Engineer: The target is a response regulator receiver domain-containing protein from Tepidamorphaceae, or possibly one domain of it: MFHVVEDDAAVADALVLMLREFDHEVRSYPDAEEFLREARLAGSDTVIVDLALPGMGGGELVRFLETIADPPRVVVISGEPQGELDRHLEGLPKLPVIRKPVDVEDLRRLF

The starting binder is this nanobody, numbered sequentially along its chain: EVQLVESGGGVVQPGGSLRLSCVASRIDISDDIMAWYRQTPGNQRDWLATIRDPDAIAYADSVKGRFTVSRDNAKNTVYLQMNSLRPEDTALYYCRDISNDYWGQGTLVTVSS

Predicted structure:
């Protein structure tokens, strides 16, 4: 199952539609807090996280997910400059990063 | 009714320390994801820290290394230890139960000489 954490509804809807075209089960959340409240994670799940979230930031959500006992696969999406991207991901293991705008080939590589 | 009650706020000099408490009533928060936020007048609430258990904690960059979140499930309480306080830490501090979407009323922290 895929979980999409993205506050831009148009981006979230596009990601959901693209993932469903590949026959994936997907749910979206407008911020990290709703994701943490509503998601039921399994270690086989994938969480796609936008770094630019309101409230708890995307980079902090990624760090939080790394600390859980059976962490899901994490994929970062970002429209930020490379310097800001590097700052958000400092100290984390290397993660897949998809730069915005997201296209179908970027998502296909996750399968 | 479910309540989260923050306490421990006050006036402190720069470089000082405070420990905030958030006591929950009419709800057991032992398995809940808990968080701290703060707010200055005219601004949105800023996220500071989140805790699920001792191995699942996250901090905002602005407080990392200075603030420590912890919990005592026997007392149904979450804590925020704030060290090396700065004038920019002056704010109203809120506890939140993320799992059930409850907020406290806030406790005021003023860092001033």

Analyst: Every structure and every effect on binding discussed here is a computed prediction, not a measurement.

Engineer: Is the binder mutant p.Ile33Leu/p.Arg52Asp predicted to improve on the starting design?

Analyst: No, it is a large step backward. In the parent, meaning the best design so far, binder Ile33 in CDR1 rests against target Leu36, and binder Arg52 in CDR2 against target Ile68. The mutant cannot be placed reliably on the target. Reshaping the first side chain or making the second short and acidic could spoil that packing, but the two effects cannot be separated.

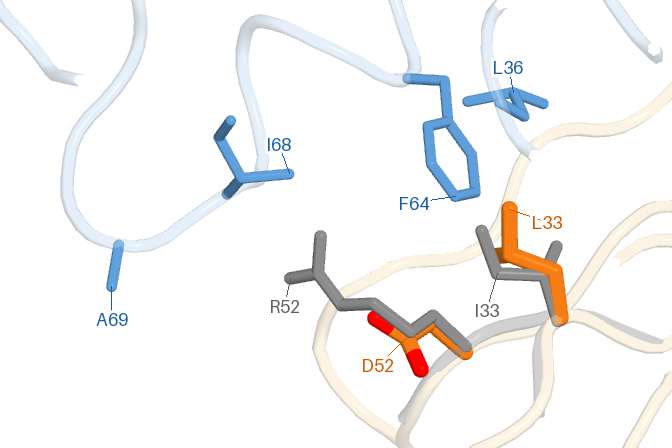
The p.Ile33Leu/p.Arg52Asp mutant is laid onto the parent's pose, with old side chains gray, new ones orange, and target Leu36, Phe64, Ile68 and Ala69 blue. Only one of the repeated predictions is pictured each time, with dashes for its possible hydrogen bonds; the description keeps to bonds found in a majority of the models.

Engineer: Does p.Asp101Gln weaken or strengthen predicted binding?

Analyst: It weakens it. Binder Asp101 in CDR3 lies against target Arg37, whereas with glutamine the binding arrangement becomes uncertain. Glutamine is still polar, but it is longer and uncharged, so the likely cost is the loss of a negative charge beside a positive arginine.

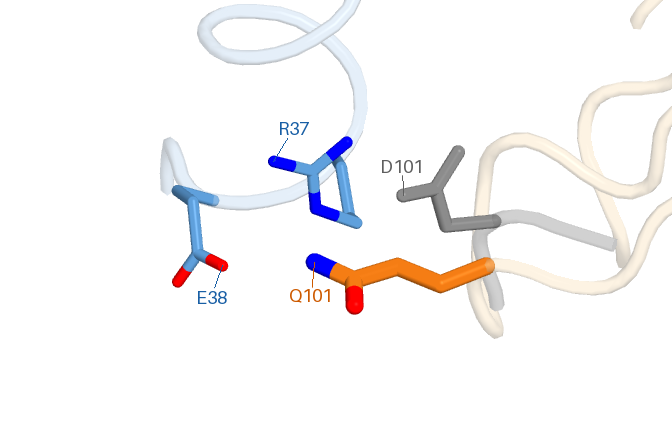
The p.Asp101Gln mutation is shown with target Arg37 and Glu38.

Engineer: Is p.Ile98Thr expected to bind more strongly than the parent?

Analyst: No, far more weakly. Binder Ile98 in CDR3 presses against target Glu33, and the threonine mutant has no dependable docking position. Glutamate has a nonpolar stretch beneath its charged tip, which isoleucine may cover better than a smaller, more polar residue can.

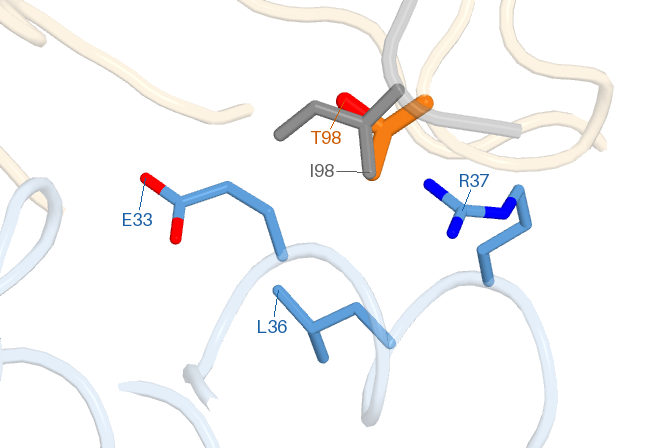
The p.Ile98Thr mutation is shown with target Glu33, Leu36 and Arg37.

Engineer: Is p.Asp101Tyr neutral as far as modelled binding goes?

Analyst: No, it is strongly detrimental. The binder again gives up the aspartate beside target Arg37, and the complex is too uncertain to show where the tyrosine goes. An aromatic ring can stack on arginine, but here it apparently makes a poor substitute for a small acid.

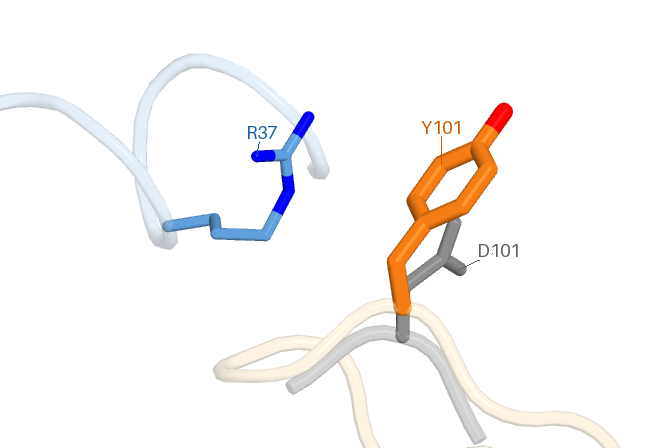
The p.Asp101Tyr mutation is shown beside target Arg37.

Engineer: Is p.Ala58Leu a predicted improvement?

Analyst: No, a step backward. Binder Ala58 in CDR2 only grazes target Met56, Glu60 and Phe64, which suggests spare room. Yet the leucine mutant finds no trustworthy placement. Its shape may not suit the space, though there are no reliable new contacts to confirm that.

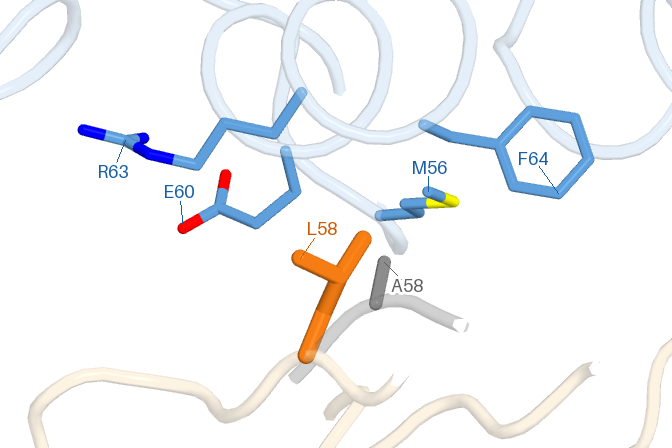
The p.Ala58Leu mutation is shown with target Met56, Glu60, Arg63 and Phe64.

Engineer: Does p.Tyr59Gln weaken or strengthen computed binding?

Analyst: Neither; it holds steady, and the starting design remains the parent. Both tyrosine and glutamine at this CDR2 position merely brush target Glu60, so the side chain probably contributes little. Elsewhere, binder Arg52 picks up contact with target Phe64, without a net benefit.

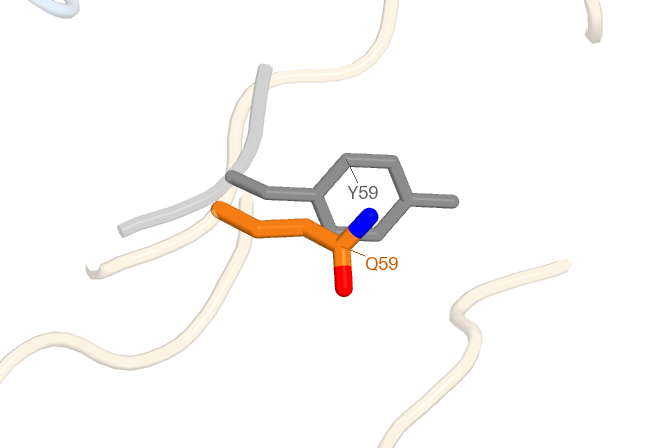
The p.Tyr59Gln mutation is shown with no target residue near enough to draw.

Engineer: Is p.Arg52Lys predicted to be a stronger binder than the parent?

Analyst: Yes, stronger, and it becomes the new parent. Binder Arg52 leans on target Ile68, while Lys52 lies against target Phe64. Lysine keeps the positive charge, and its slimmer, flexible chain may settle better on the aromatic ring. The gain comes even though binder Asp61 loses its salt bridge to target Arg87.

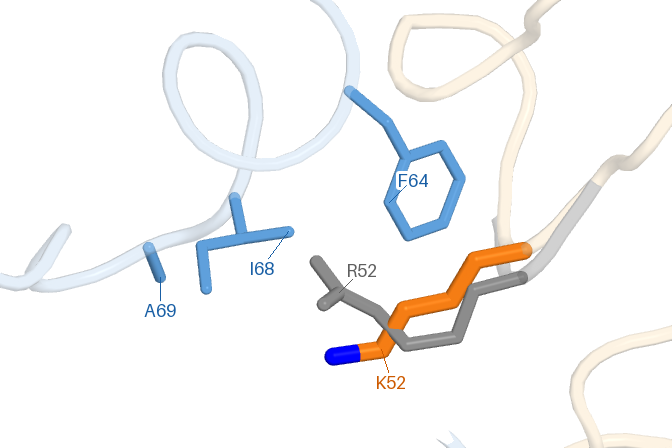
The p.Arg52Lys mutation is shown with target Phe64, Ile68 and Ala69.

Engineer: On that parent, is p.Ala58Ile a neutral change?

Analyst: Yes, it is predicted to be neutral, so alanine stays. In this parent, binder Ala58 already meets target Phe64, and isoleucine extends the contact to target Glu60 and Arg63. The wider contact brings no clear reward, perhaps because fitting the extra bulk has a cost of its own.

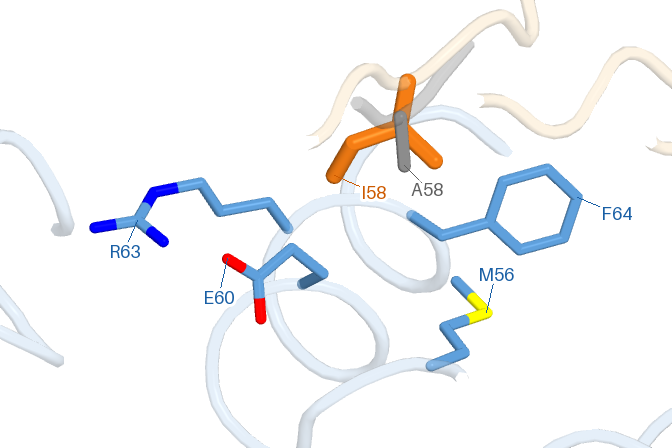
The p.Ala58Ile mutation is shown with target Met56, Glu60, Arg63 and Phe64.

Engineer: Which way does p.Asp101Gly move predicted binding?

Analyst: It weakens it. In the current parent, binder Asp101 both lies against target Arg37 and forms a salt bridge with it. Glycine has no side chain to do either and hardly reaches the arginine. The bridge between binder Asp61 and target Arg87 returns, but evidently does not compensate.

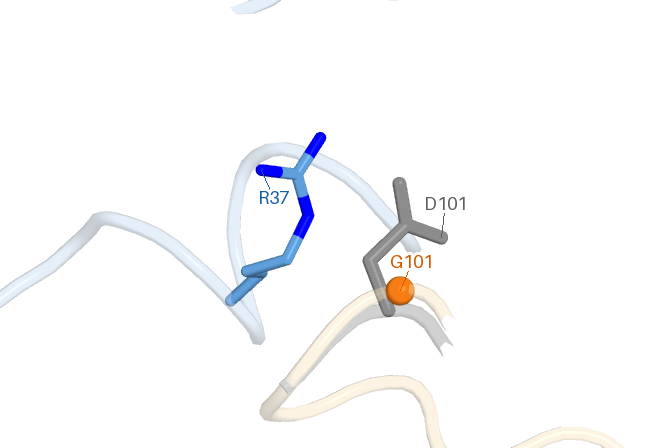
The p.Asp101Gly mutation is shown beside target Arg37.

Engineer: Is p.Ile98Val a stronger binder in the predictions?

Analyst: No, much weaker. Binder Ile98 sits against target Glu33, but with valine the nanobody has no well-defined position on the target. Valine is still hydrophobic and only one carbon smaller. Taken with the threonine result, this suggests that the site needs isoleucine's reach, and that nonpolar character alone is not enough.

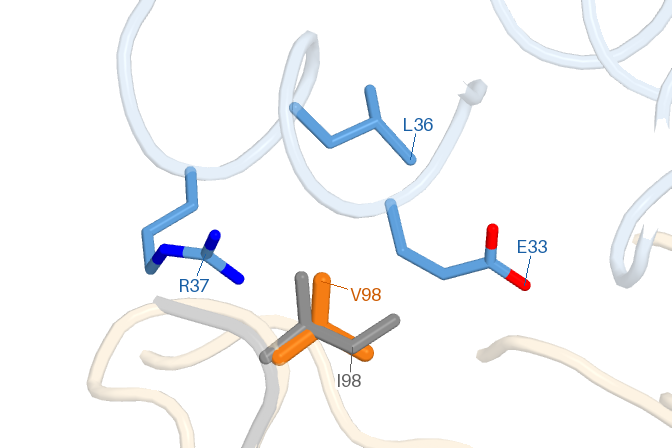
The p.Ile98Val mutation is shown with target Glu33, Leu36 and Arg37.

Engineer: Is p.Ala58Val neutral for modelled binding?

Analyst: No, it is beneficial, and it is carried forward with Lys52. Where alanine meets target Phe64, binder Val58 nestles against target Glu60, Arg63 and Phe64. Nearby, binder Thr50 gains contact with target Met56, while binder Ala56 eases away from target Phe64. Isoleucine reaches the same residues from position 58 without a gain, so valine's advantage probably lies in its more compact fit.

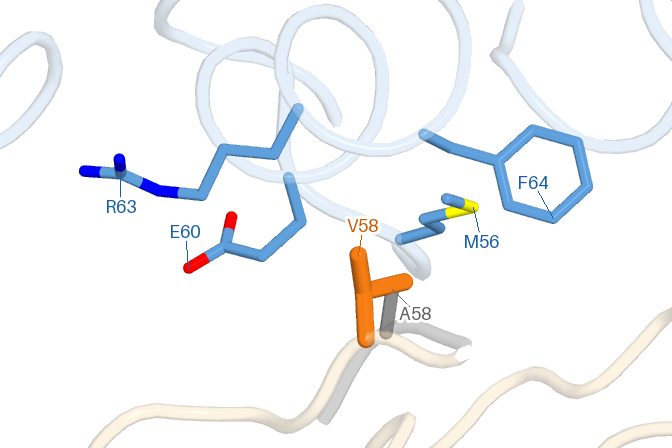
The p.Ala58Val mutation is shown with target Met56, Glu60, Arg63 and Phe64.

Engineer: Is p.Asn100His expected to improve on this parent?

Analyst: No, it is roughly equal and is not kept. Binder Asn100 in CDR3 has only a glancing contact with target Arg37, and so does histidine. The position appears too peripheral for this exchange to matter.

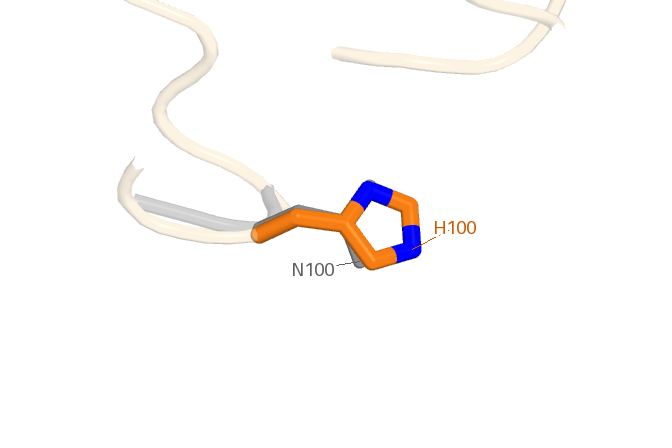
The p.Asn100His mutation is shown with no target residue near enough to draw.

Engineer: Does p.Val58Lys weaken or strengthen predicted binding?

Analyst: It weakens it sharply. Valine's fit against target Glu60, Arg63 and Phe64 gives way to a complex that cannot be modelled with confidence. Lysine could in principle pair with the glutamate, but it is probably too long for the site and may bring its positive charge near the arginine.

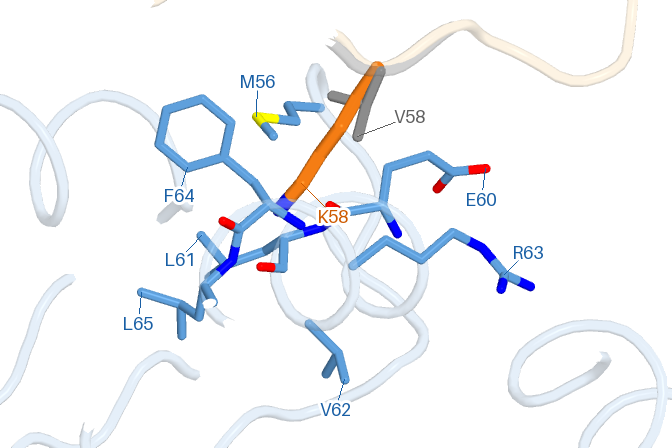
The p.Val58Lys mutant is laid onto the parent's pose, among target residues including Met56, Glu60, Arg63 and Phe64.

Engineer: Is p.Val58Ser computed to bind more strongly than the parent?

Analyst: No, far more weakly. Binder Ser58 makes a hydrogen bond to the backbone of target Glu60, but gives up valine's packing against target Glu60, Arg63 and Phe64. Binder Thr50 also loses target Met56. A new hydrogen bond generally replaces one to water, and here it seems poor payment for the lost nonpolar contact.

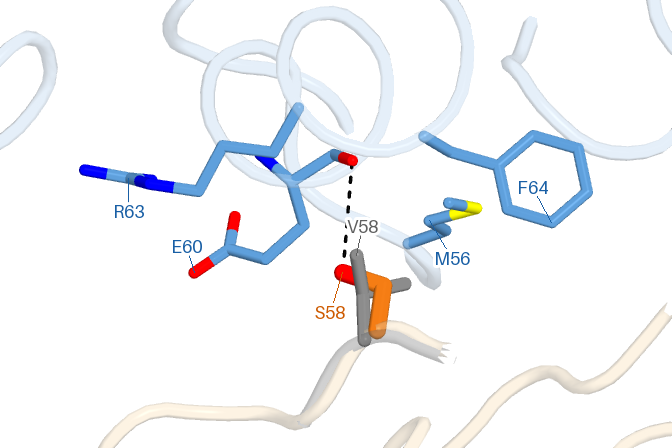
The p.Val58Ser mutation is shown with target Met56, Glu60, Arg63 and Phe64.

Engineer: Is p.Val58Tyr a neutral change?

Analyst: No, it is predicted to be severely detrimental. Tyrosine still contacts target Glu60, Arg63 and Phe64, as valine does, but binder Thr50 loses its hold on target Phe64. The large ring may crowd the site and disturb its neighbour's packing, even while keeping its own partners.

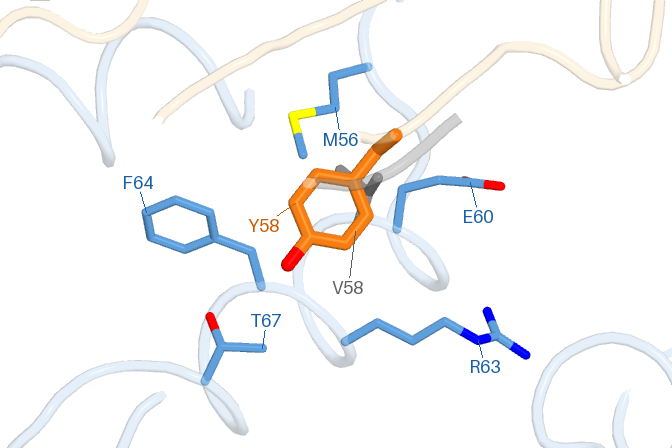
The p.Val58Tyr mutation is shown with target Met56, Glu60, Arg63, Phe64 and Thr67.

Engineer: Is p.Ala56Ile/p.Ser99Thr predicted to be an improvement?

Analyst: No, roughly equal, so neither mutation is kept. Binder Ala56 in CDR2 skims target Phe64 and Thr67, whereas isoleucine sits against both and reaches target Ile68. At binder position 99 in CDR3, serine and threonine alike scarcely meet target Arg37. The contacts do not explain why the added packing yields no gain.

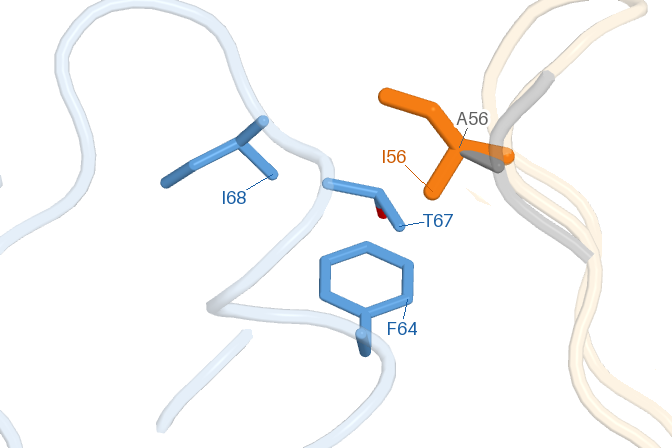
The p.Ala56Ile mutation is shown with target Phe64, Thr67 and Ile68.

Engineer: Does p.Ser99Tyr/p.Asn100Lys weaken or strengthen modelled binding?

Analyst: It weakens it. Both original CDR3 residues lightly touch target Arg37. Binder Tyr99 only grazes target Leu36 and Arg37, binder Lys100 makes no consistent contact, and binder Thr50 loses target Met56. Unused bulk or extra positive charge near the target arginine could be responsible, but neither mutation can be singled out.

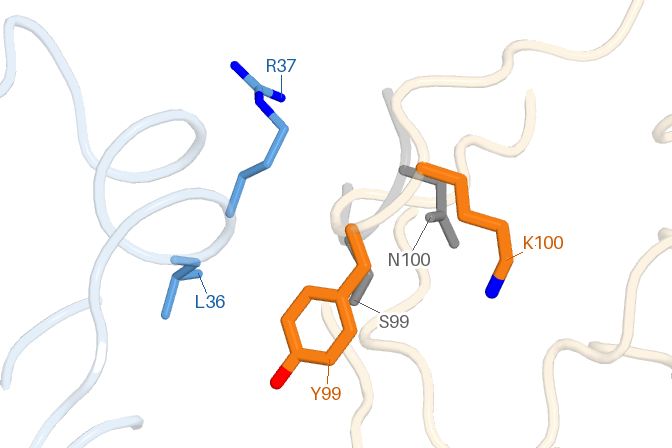
The p.Ser99Tyr/p.Asn100Lys mutations are shown with target Leu36 and Arg37.

Engineer: Is p.Asp55Asn/p.Ala56Val expected to be a stronger binder than the parent?

Analyst: Yes, stronger, and both CDR2 mutations are carried forward. Binder Val56 turns alanine's faint contacts with target Phe64 and Thr67 into close ones and adds target Ile68. Binder position 55 loses its charge but still just brushes target Thr67, and binder Thr50 loses target Met56. The new packing plausibly helps, but isoleucine reaches the same residues in the earlier pair without a gain, so valine cannot take sole credit.

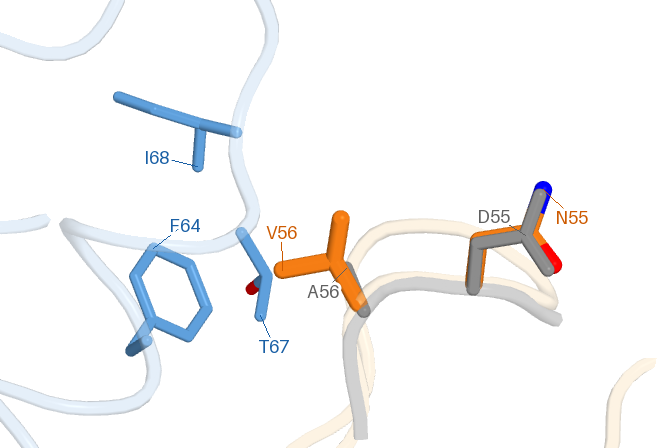
The p.Asp55Asn/p.Ala56Val mutations are shown with target Phe64, Thr67 and Ile68.

Engineer: Is p.Lys52Thr neutral as far as predicted binding goes?

Analyst: No, it is highly detrimental, so lysine stays. Binder Lys52 lies against target Phe64, while the threonine mutant cannot be docked with any certainty. A short, branched side chain probably cannot reach the ring in the same way, and losing the positive charge may also matter.

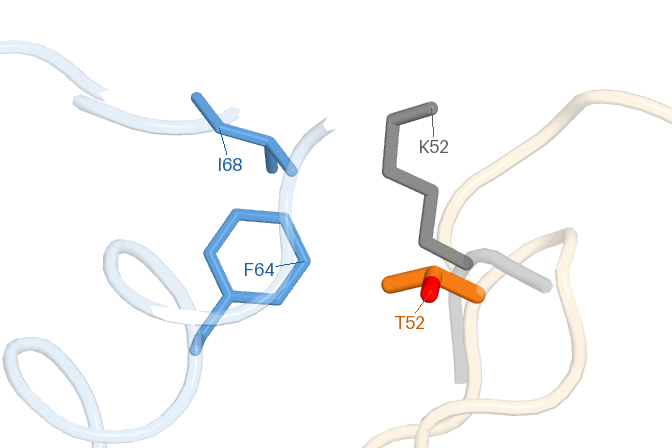
The p.Lys52Thr mutation is shown with target Phe64 and Ile68.

Engineer: Which design comes out best overall?

Analyst: The one carrying p.Arg52Lys/p.Asp55Asn/p.Ala56Val/p.Ala58Val. It is predicted to bind far better than the starting design, and its interface is modelled with confidence.

Its sequence is: EVQLVESGGGVVQPGGSLRLSCVASRIDISDDIMAWYRQTPGNQRDWLATIKDPNVIVYADSVKGRFTVSRDNAKNTVYLQMNSLRPEDTALYYCRDISNDYWGQGTLVTVSS

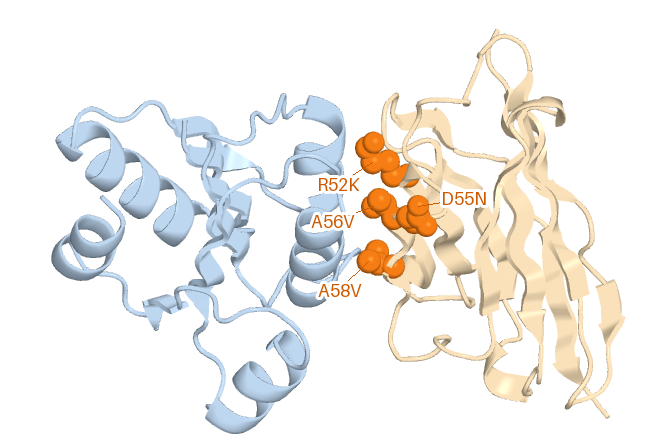
The whole final complex is shown with the target pale blue, the binder pale orange, and side chains that differ from the start as orange spheres.

Engineer: What does this target want from a binder?

Analyst: The predictions favor closely fitted packing around target Phe64, supplied mainly by CDR2. At binder position 52, that means long, slender lysine over arginine or threonine. At 58, it means compact, hydrophobic valine, set against target Glu60, Arg63 and Phe64. Binder Val56, favored together with Asn55, extends the patch to target Thr67 and Ile68.

On the target helix bearing Glu33 and Arg37, they favor keeping the original CDR3 residues: Ile98 to cover the glutamate and Asp101 to pair with the arginine. Binder Ile33, Tyr37, Trp47, Thr50 and Arg96 also line the modelled interface, and binder Asp61 again bridges to target Arg87, but none is mutated alone, so their preferences remain open.

The changes to avoid, by these predictions, are shrinking binder Ile98, removing the acid at 101, shortening Lys52, and putting a polar, long or aromatic side chain at 58. The mutations tried at the marginal positions 59, 99 and 100 bring no gain. At the central positions, matching the size and shape of the site appears to matter more than simply adding contact.